Biochemist: How does the starting minibinder sit on its target, an S26 family signal peptidase from Eubacterium?

Target: MEHCSMEDKKIEDIIKEKGFYVATVVGDSMMPMLHNKKDLVKIVPTDSILKENDIPLYKRPTGEYVLHRIIAVKRQYYIICGDNRTHKEKVPFDWIVGVLEEFERNGATYKTDNAEYLNYVDKMRKTFWKRKLKNIVIKIKRKIRGK

Starting design: QSLRDLSTRQLIDLLLEPFVARQKEEGYSEQAYRDNAEALYEAVRKLNPDVDRDDFFRAAREALRRFKAQYGISDDDEDGQ

Co-folded model of the target and the binder:
């Protein structure tokens, strides 16, 4: 079988040609950091293994582009999760299209070394298990009510 | 280069080109363009609060024409309506 899956047509080509990609955010999976259809992100190419808390743009084999946070770096893949999600995804290194370098929110811009941003990341990571527990409790309550 | 340093024209080009590239595959929709352009205006206005609405949409329409030509979206696809 040829190694061609879905043809790379758009974002990868733009990053290669221009050295960066800018887009509005779609969806609420990175709330509260990024707001649907309001906030801007700047994605840059990467040629190295990313670090915990980096936010890659990656393309699934289905052609879907996703912008989520690295929770853990493993030997052959990343564990990735949206800031407003609890479901983790294993993401092979070769799905990575680029990495978030900067974003705009409420008229202010943030690079990934910004102190206010880093405080948000610290708080979000420390509360991740609380969100997981909360969702488990909700699921249990629904099961009890549904008998 | 920081998002703060980008001009309104640069932001329009950066944000609109991927939209047009996707419309080549999905078929061009004027309504989809208008919805996308409104979202782009709101996002650009947050960075450049002095941008004039009429000037923005004029520039966006000019950029749309350039990118449609670049990506080979013909007038037959629009049917000239």
């Amino acid at each position: 079988m040829e190694h061609c899956s879905m043809e790379d047509k758009k974002i990868e080509d733009i990053i290669k040609e221009k050295g960066f990609y800018v887009a509005t955010v779609v969806g609420d999976s990175m709330m509260p950091m990024l707001h649907n259809k309001k906030d801007l992100v700047k994605i840059v190419p990467t040629d190295s293994i990313l670090k915990e808390n980096d936010i890659p743009l990656y393309k699934r084999p289905t052609g879907e582009y996703v912008l989520h946070r690295i929770i853990a770096v493993k030997r052959q893949y990343y564990i990735i999760c949206g800031d407003n999600r609890t479901h983790k995804e294993k993401v092979p290194f070769d799905w990575i299209v680029g990495v978030l370098e900067e974003f705009e929110r409420n008229g202010a811009t943030y690079k990934t070394d910004n102190a206010e941003y880093l405080n948000y990341v610290d708080k979000m990571r420390k509360t991740f298990w609380k969100r997981k527990l909360k969702n488990i409790v909700i699921k249990i309550k629904r099961k009890i009510r549904g008998k | 280069q920081s998002l703060r340093d980008l001009s309104t024209r640069q932001l329009i080009d950066l944000l609109l080109e991927p939209f047009v590239a996707r419309q080549k595959e999905e078929g061009y929709s004027e309504q989809a363009y208008r919805d996308n352009a409104e979202a782009l205006y709101e996002a650009v206005r947050k960075l450049n609060p002095d941008v004039d609405r009429d000037d923005f949409f004029r520039a966006a329409r000019e950029a749309l024409r350039r990118f449609k030509a670049q990506y080979g979206i013909s007038d037959d696809d629009e049917d000239g309506q």

Structural biologist: The structures and binding outcomes here all come from a prediction model, not from measurement. In the binder's N-terminal loop, L3 rests against target V22, K42, E102 and F103. Helix 1 lays L14, L15 and P18 across a largely hydrophobic patch around target F20 to A23. Helix 2 covers target L40 with A43 and L47, while its K46 forms salt bridges with target D39 and E104.

Biochemist: Taking that as the current lead, what does the binder mutation E25R do?

Structural biologist: E25, in helix 1, has no steady partner on the target. The mutation is predicted to be neutral. Arginine finds no lasting contact either, which may be why reversing the charge matters so little.

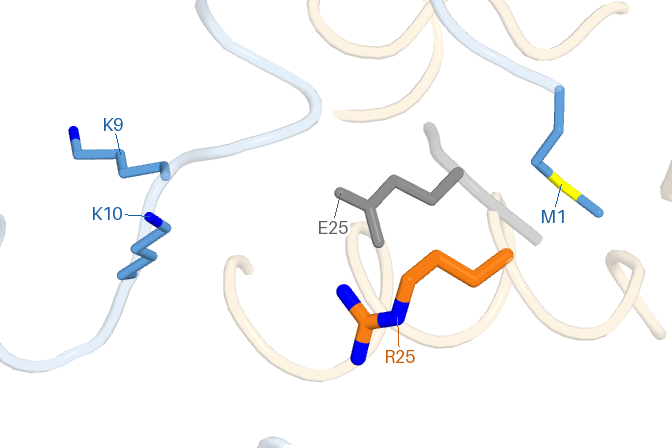
E25R, with the old side chain in gray, the new one in orange, and target M1, K9 and K10 in blue. Only one of the repeated predictions is pictured each time, with dashes for its possible hydrogen bonds; the description keeps to bonds found in a majority of the models.

Biochemist: And E25K?

Structural biologist: Replacing the same unengaged glutamate leaves predicted binding about the same. The lysine lies against target E7, while binder L47 loses contact with target L40, so small effects may cancel.

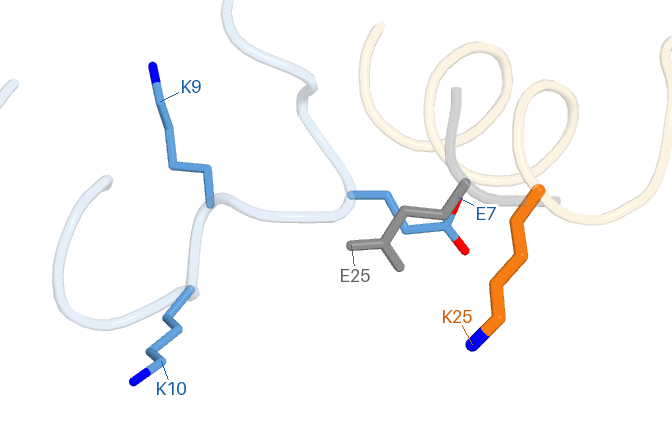
E25K beside target E7, K9 and K10.

Biochemist: What about R22K?

Structural biologist: R22, also in helix 1, makes no consistent target contact, and this candidate is expected to bind much like the current lead. Lysine keeps the charge and stays unengaged. Binder E25 comes near the like-charged target D8, apparently at little cost.

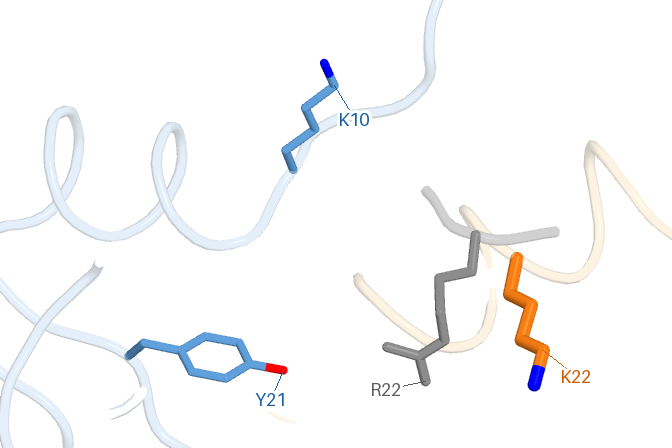
R22K with target K10 and Y21.

Biochemist: Does an aromatic ring there, R22Y, behave differently?

Structural biologist: With that free arginine replaced, predicted binding is weaker. Tyrosine only grazes target K9 and Y65, binder E25 approaches target D8, and binder L47 leaves target L40. Each of those last two shifts also occurs in a neutral candidate, so neither alone explains the result.

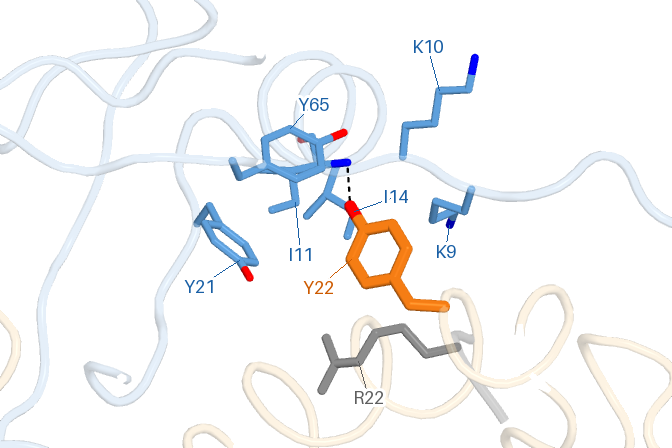
R22Y among target residues including K9, Y21 and Y65.

Biochemist: What happens at the N terminus with Q1Y?

Structural biologist: Q1 hydrogen-bonds through its backbone to target K42. The mutation is predicted to be deleterious. Tyrosine keeps that bond and adds packing against target F20, so the contacts don't account for the loss.

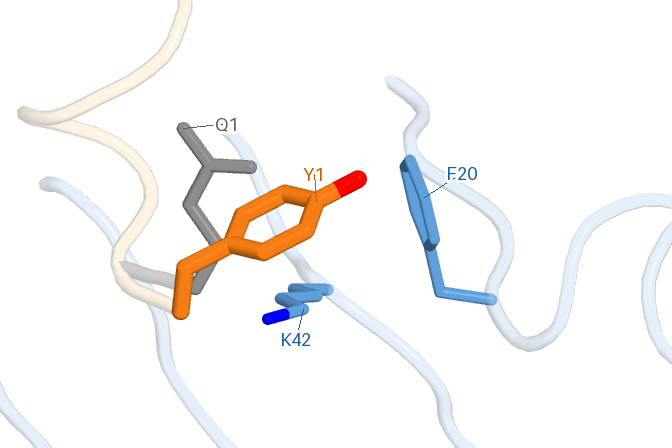
Q1Y with target F20 and K42.

Biochemist: How does P18I fare?

Structural biologist: P18, in helix 1, nestles against target I14 and Y21. This candidate is expected to be a far weaker binder. It has no reliably placed complex from which to read contacts. Perhaps the site needs proline's compact ring, or the shape proline gives the helix.

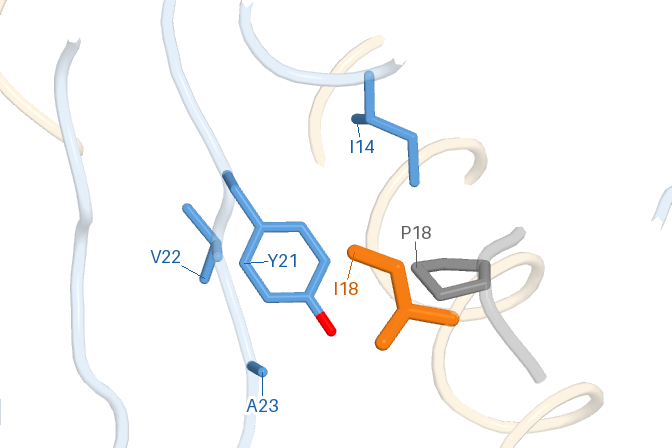
P18I with target I14, Y21, V22 and A23.

Biochemist: And S2Q, back in the loop?

Structural biologist: S2 hydrogen-bonds to target E102. Predicted binding is much weaker with glutamine, and the binder's position becomes uncertain. A longer side chain may be unable to make that bond while the loop lies close to the target.

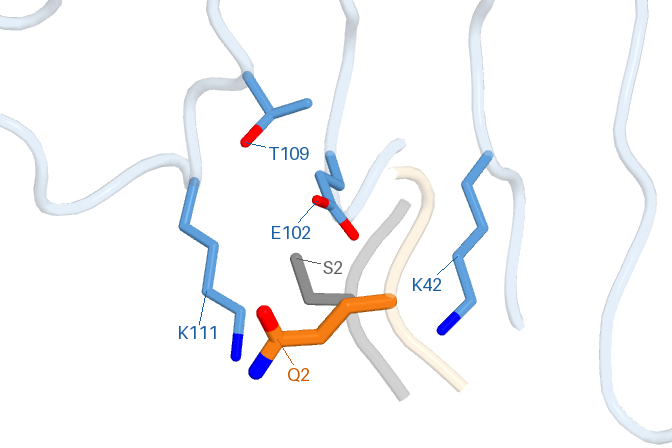
S2Q with target K42, E102, T109 and K111.

Biochemist: What about L15M+E17D+P18V?

Structural biologist: All three are in helix 1. L15 contacts target V22, A23 and L40, E17 brushes target K18, and P18 meets target I14 and Y21. The combination is predicted to be strongly deleterious, with no dependable binding arrangement. Losing the proline is a plausible cause, given P18I, but this candidate can't separate the three.

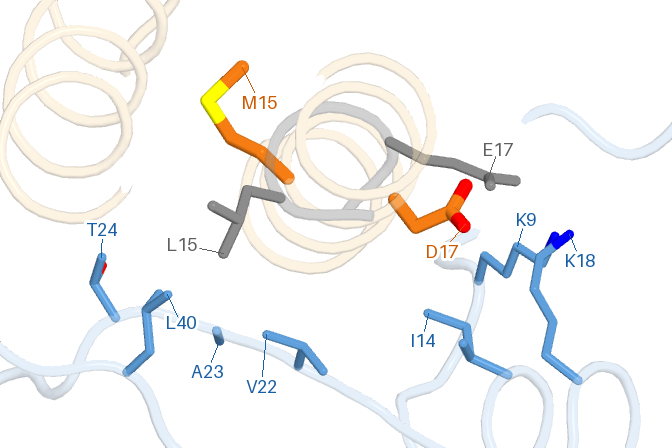
E17D and L15M with target residues including K18, V22, A23 and L40.

Biochemist: What does A39I do in helix 2?

Structural biologist: A39 hardly reaches target K37. Predicted binding is far stronger with isoleucine, and this candidate becomes the current lead. I39 packs against target T24 and K37, probably filling space that alanine leaves open beside the threonine's methyl group and the lysine's hydrocarbon stem.

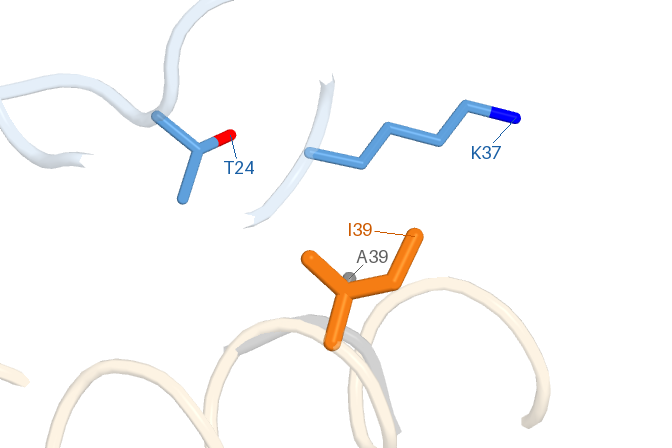
A39I with target T24 and K37.

Biochemist: With I39 in place, what about L6F?

Structural biologist: L6, in the N-terminal loop, has no persistent target contact. The mutation is predicted to be neutral and isn't kept. Phenylalanine does reach target F20, but that aromatic contact seems to add little by itself.

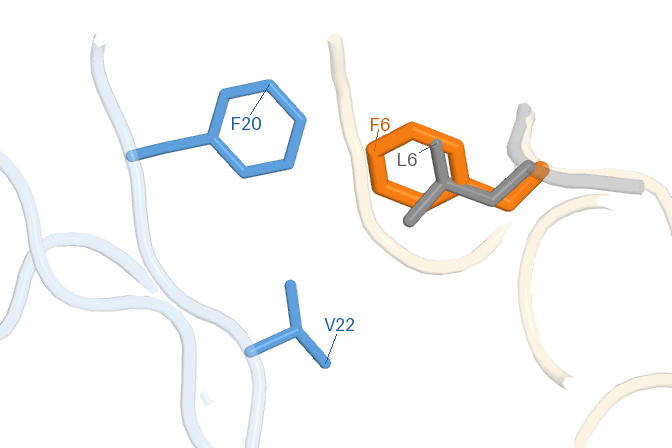
L6F with target F20 and V22.

Biochemist: And E17D alone?

Structural biologist: In the current lead, E17 forms salt bridges with target K9 and K18. The candidate is expected to be a weaker binder. Aspartate holds only K9, suggesting that the same charge on a shorter side chain can't span both lysines.

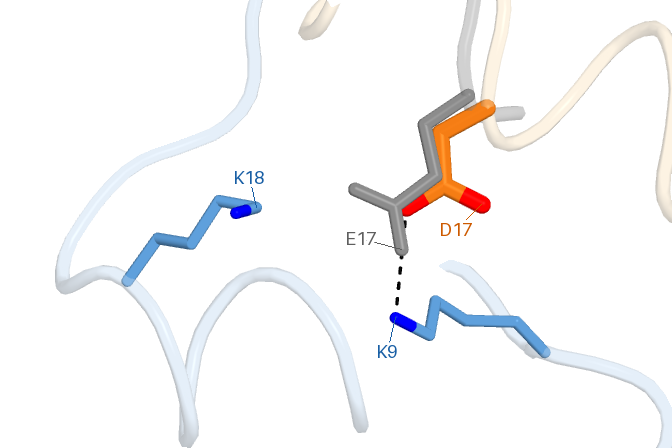
E17D with target K9 and K18.

Biochemist: How about L6F+E25R+N48H?

Structural biologist: The loop residues L6 and N48 lack steady target contacts, and E25 sits near the similarly negative target D8. Together the mutations are predicted to be beneficial, and all three pass into the current lead.

F6 meets target F20, while R25 lies against target D8 and hydrogen-bonds to the backbone of target K9. H48 stays unengaged. Target L40 gains contact with binder L3 and loses it with binder L47. Relieving charge repulsion may help, but no single mutation earns the credit: L6F alone and E25R on the starting design both look neutral, and N48H is never isolated.

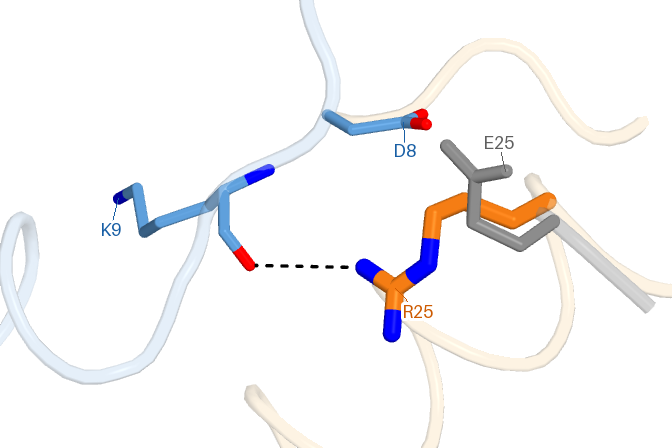
E25R with target D8 and K9.

Biochemist: What does I39V do?

Structural biologist: I39 rests on target T24 and K37. Predicted binding is essentially unchanged, so the current lead keeps isoleucine. Valine preserves both contacts, and binder K24 picks up target E7. A smaller branched side chain appears sufficient here.

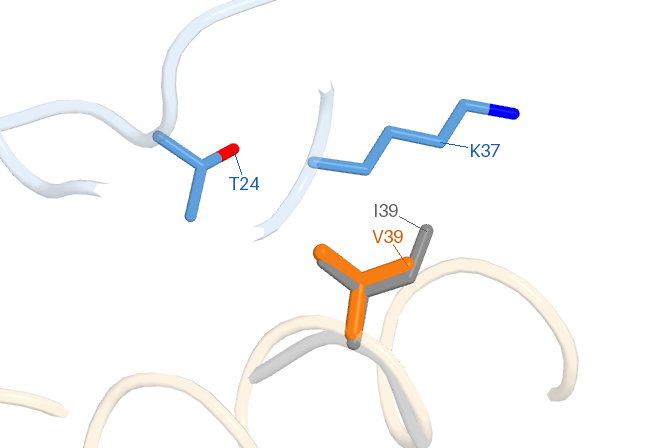
I39V with target T24 and K37.

Biochemist: And the binder's neighboring position, with L40Y?

Structural biologist: Binder L40, in helix 2, only skims target T24. The candidate is expected to be a stronger binder and becomes the current lead. Tyrosine settles against T24, probably because its larger ring covers surface that leucine scarcely reaches.

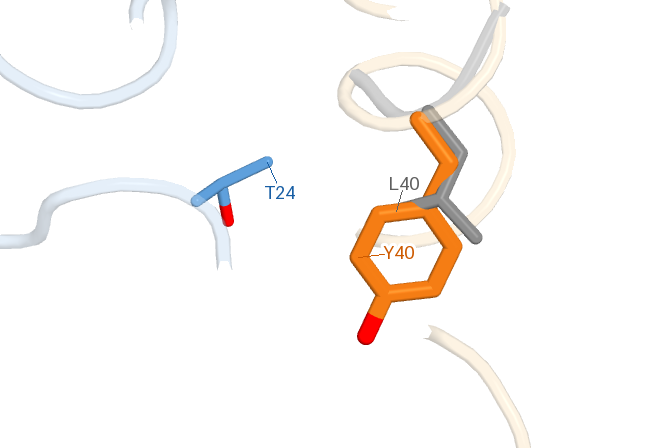
Binder L40Y with target T24.

Biochemist: What about L47K?

Structural biologist: L47, in helix 2, now leans on target E104. The mutation is predicted to be highly deleterious, and no trustworthy bound structure emerges. Although lysine could in principle pair with that glutamate, the position may need nonpolar packing, and binder K46 already supplies a positive partner.

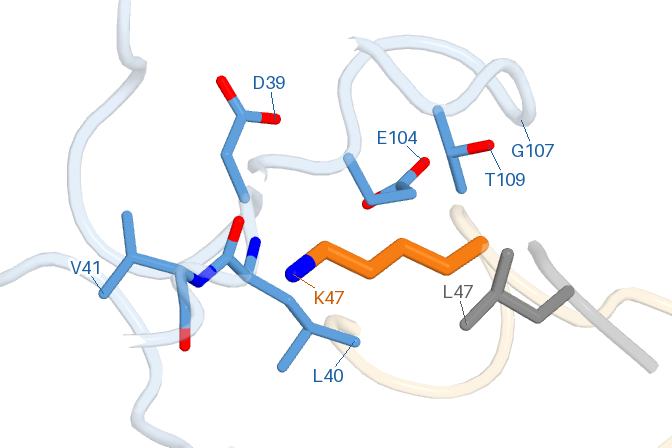
L47K laid onto the current lead's pose, with target residues including D39, L40 and E104.

Biochemist: And R4A+F6L+I39A?

Structural biologist: R4 hydrogen-bonds to the backbone of target G107, F6 touches target F20, and I39 contacts target T24 and K37. Predicted binding is weaker, so the current lead stands. A4 merely brushes target E102 and T109, L6 has no steady partner, and A39 retains only target K37. Lost packing at binder position 39 would fit the A39I result, though the other mutations may contribute.

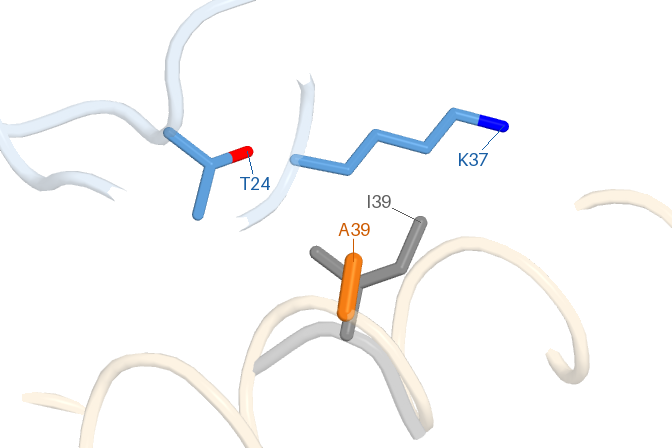
I39A with target T24 and K37.

Biochemist: Which design ranks highest overall?

Structural biologist: The one carrying L6F+E25R+A39I+L40Y+N48H. Its predicted binding is far stronger than the starting design's, and its interface is confidently modelled.

Its sequence is: QSLRDFSTRQLIDLLLEPFVARQKREGYSEQAYRDNAEIYYEAVRKLHPDVDRDDFFRAAREALRRFKAQYGISDDDEDGQ

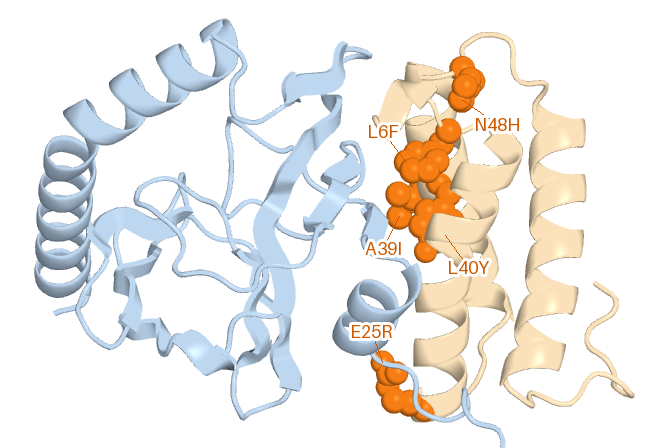
The whole final complex, with the target in pale blue, the binder in pale orange, and side chains that differ from the start as orange spheres.

Biochemist: So what does this target want from a binder?

Structural biologist: The predictions favor a hydrophobic center with well-fitted polar contacts around it. Binder L3, L14, L15 and A43 cover the patch around target V22 and L40, with binder K46 bridging to target D39 and E104, although none of these is varied alone. The clearest gains come from packing against target T24, using a branched hydrophobic residue, isoleucine or valine, at binder position 39 and tyrosine at 40.

They also favor keeping the binder's short hydrogen-bonding S2, its compact P18, its nonpolar L47, and the reach of E17 toward target K9 and K18. Binder F6, R25 and H48 are supported only as a group.

The mutations to avoid, on these predictions, are glutamine at binder position 2, isoleucine at 18, lysine at 47 and, less severely, aspartate at 17 and tyrosine at 1 or 22. Extra bulk seems to pay where it tightens the loose fit of helix 2, but a new contact alone doesn't ensure stronger predicted binding.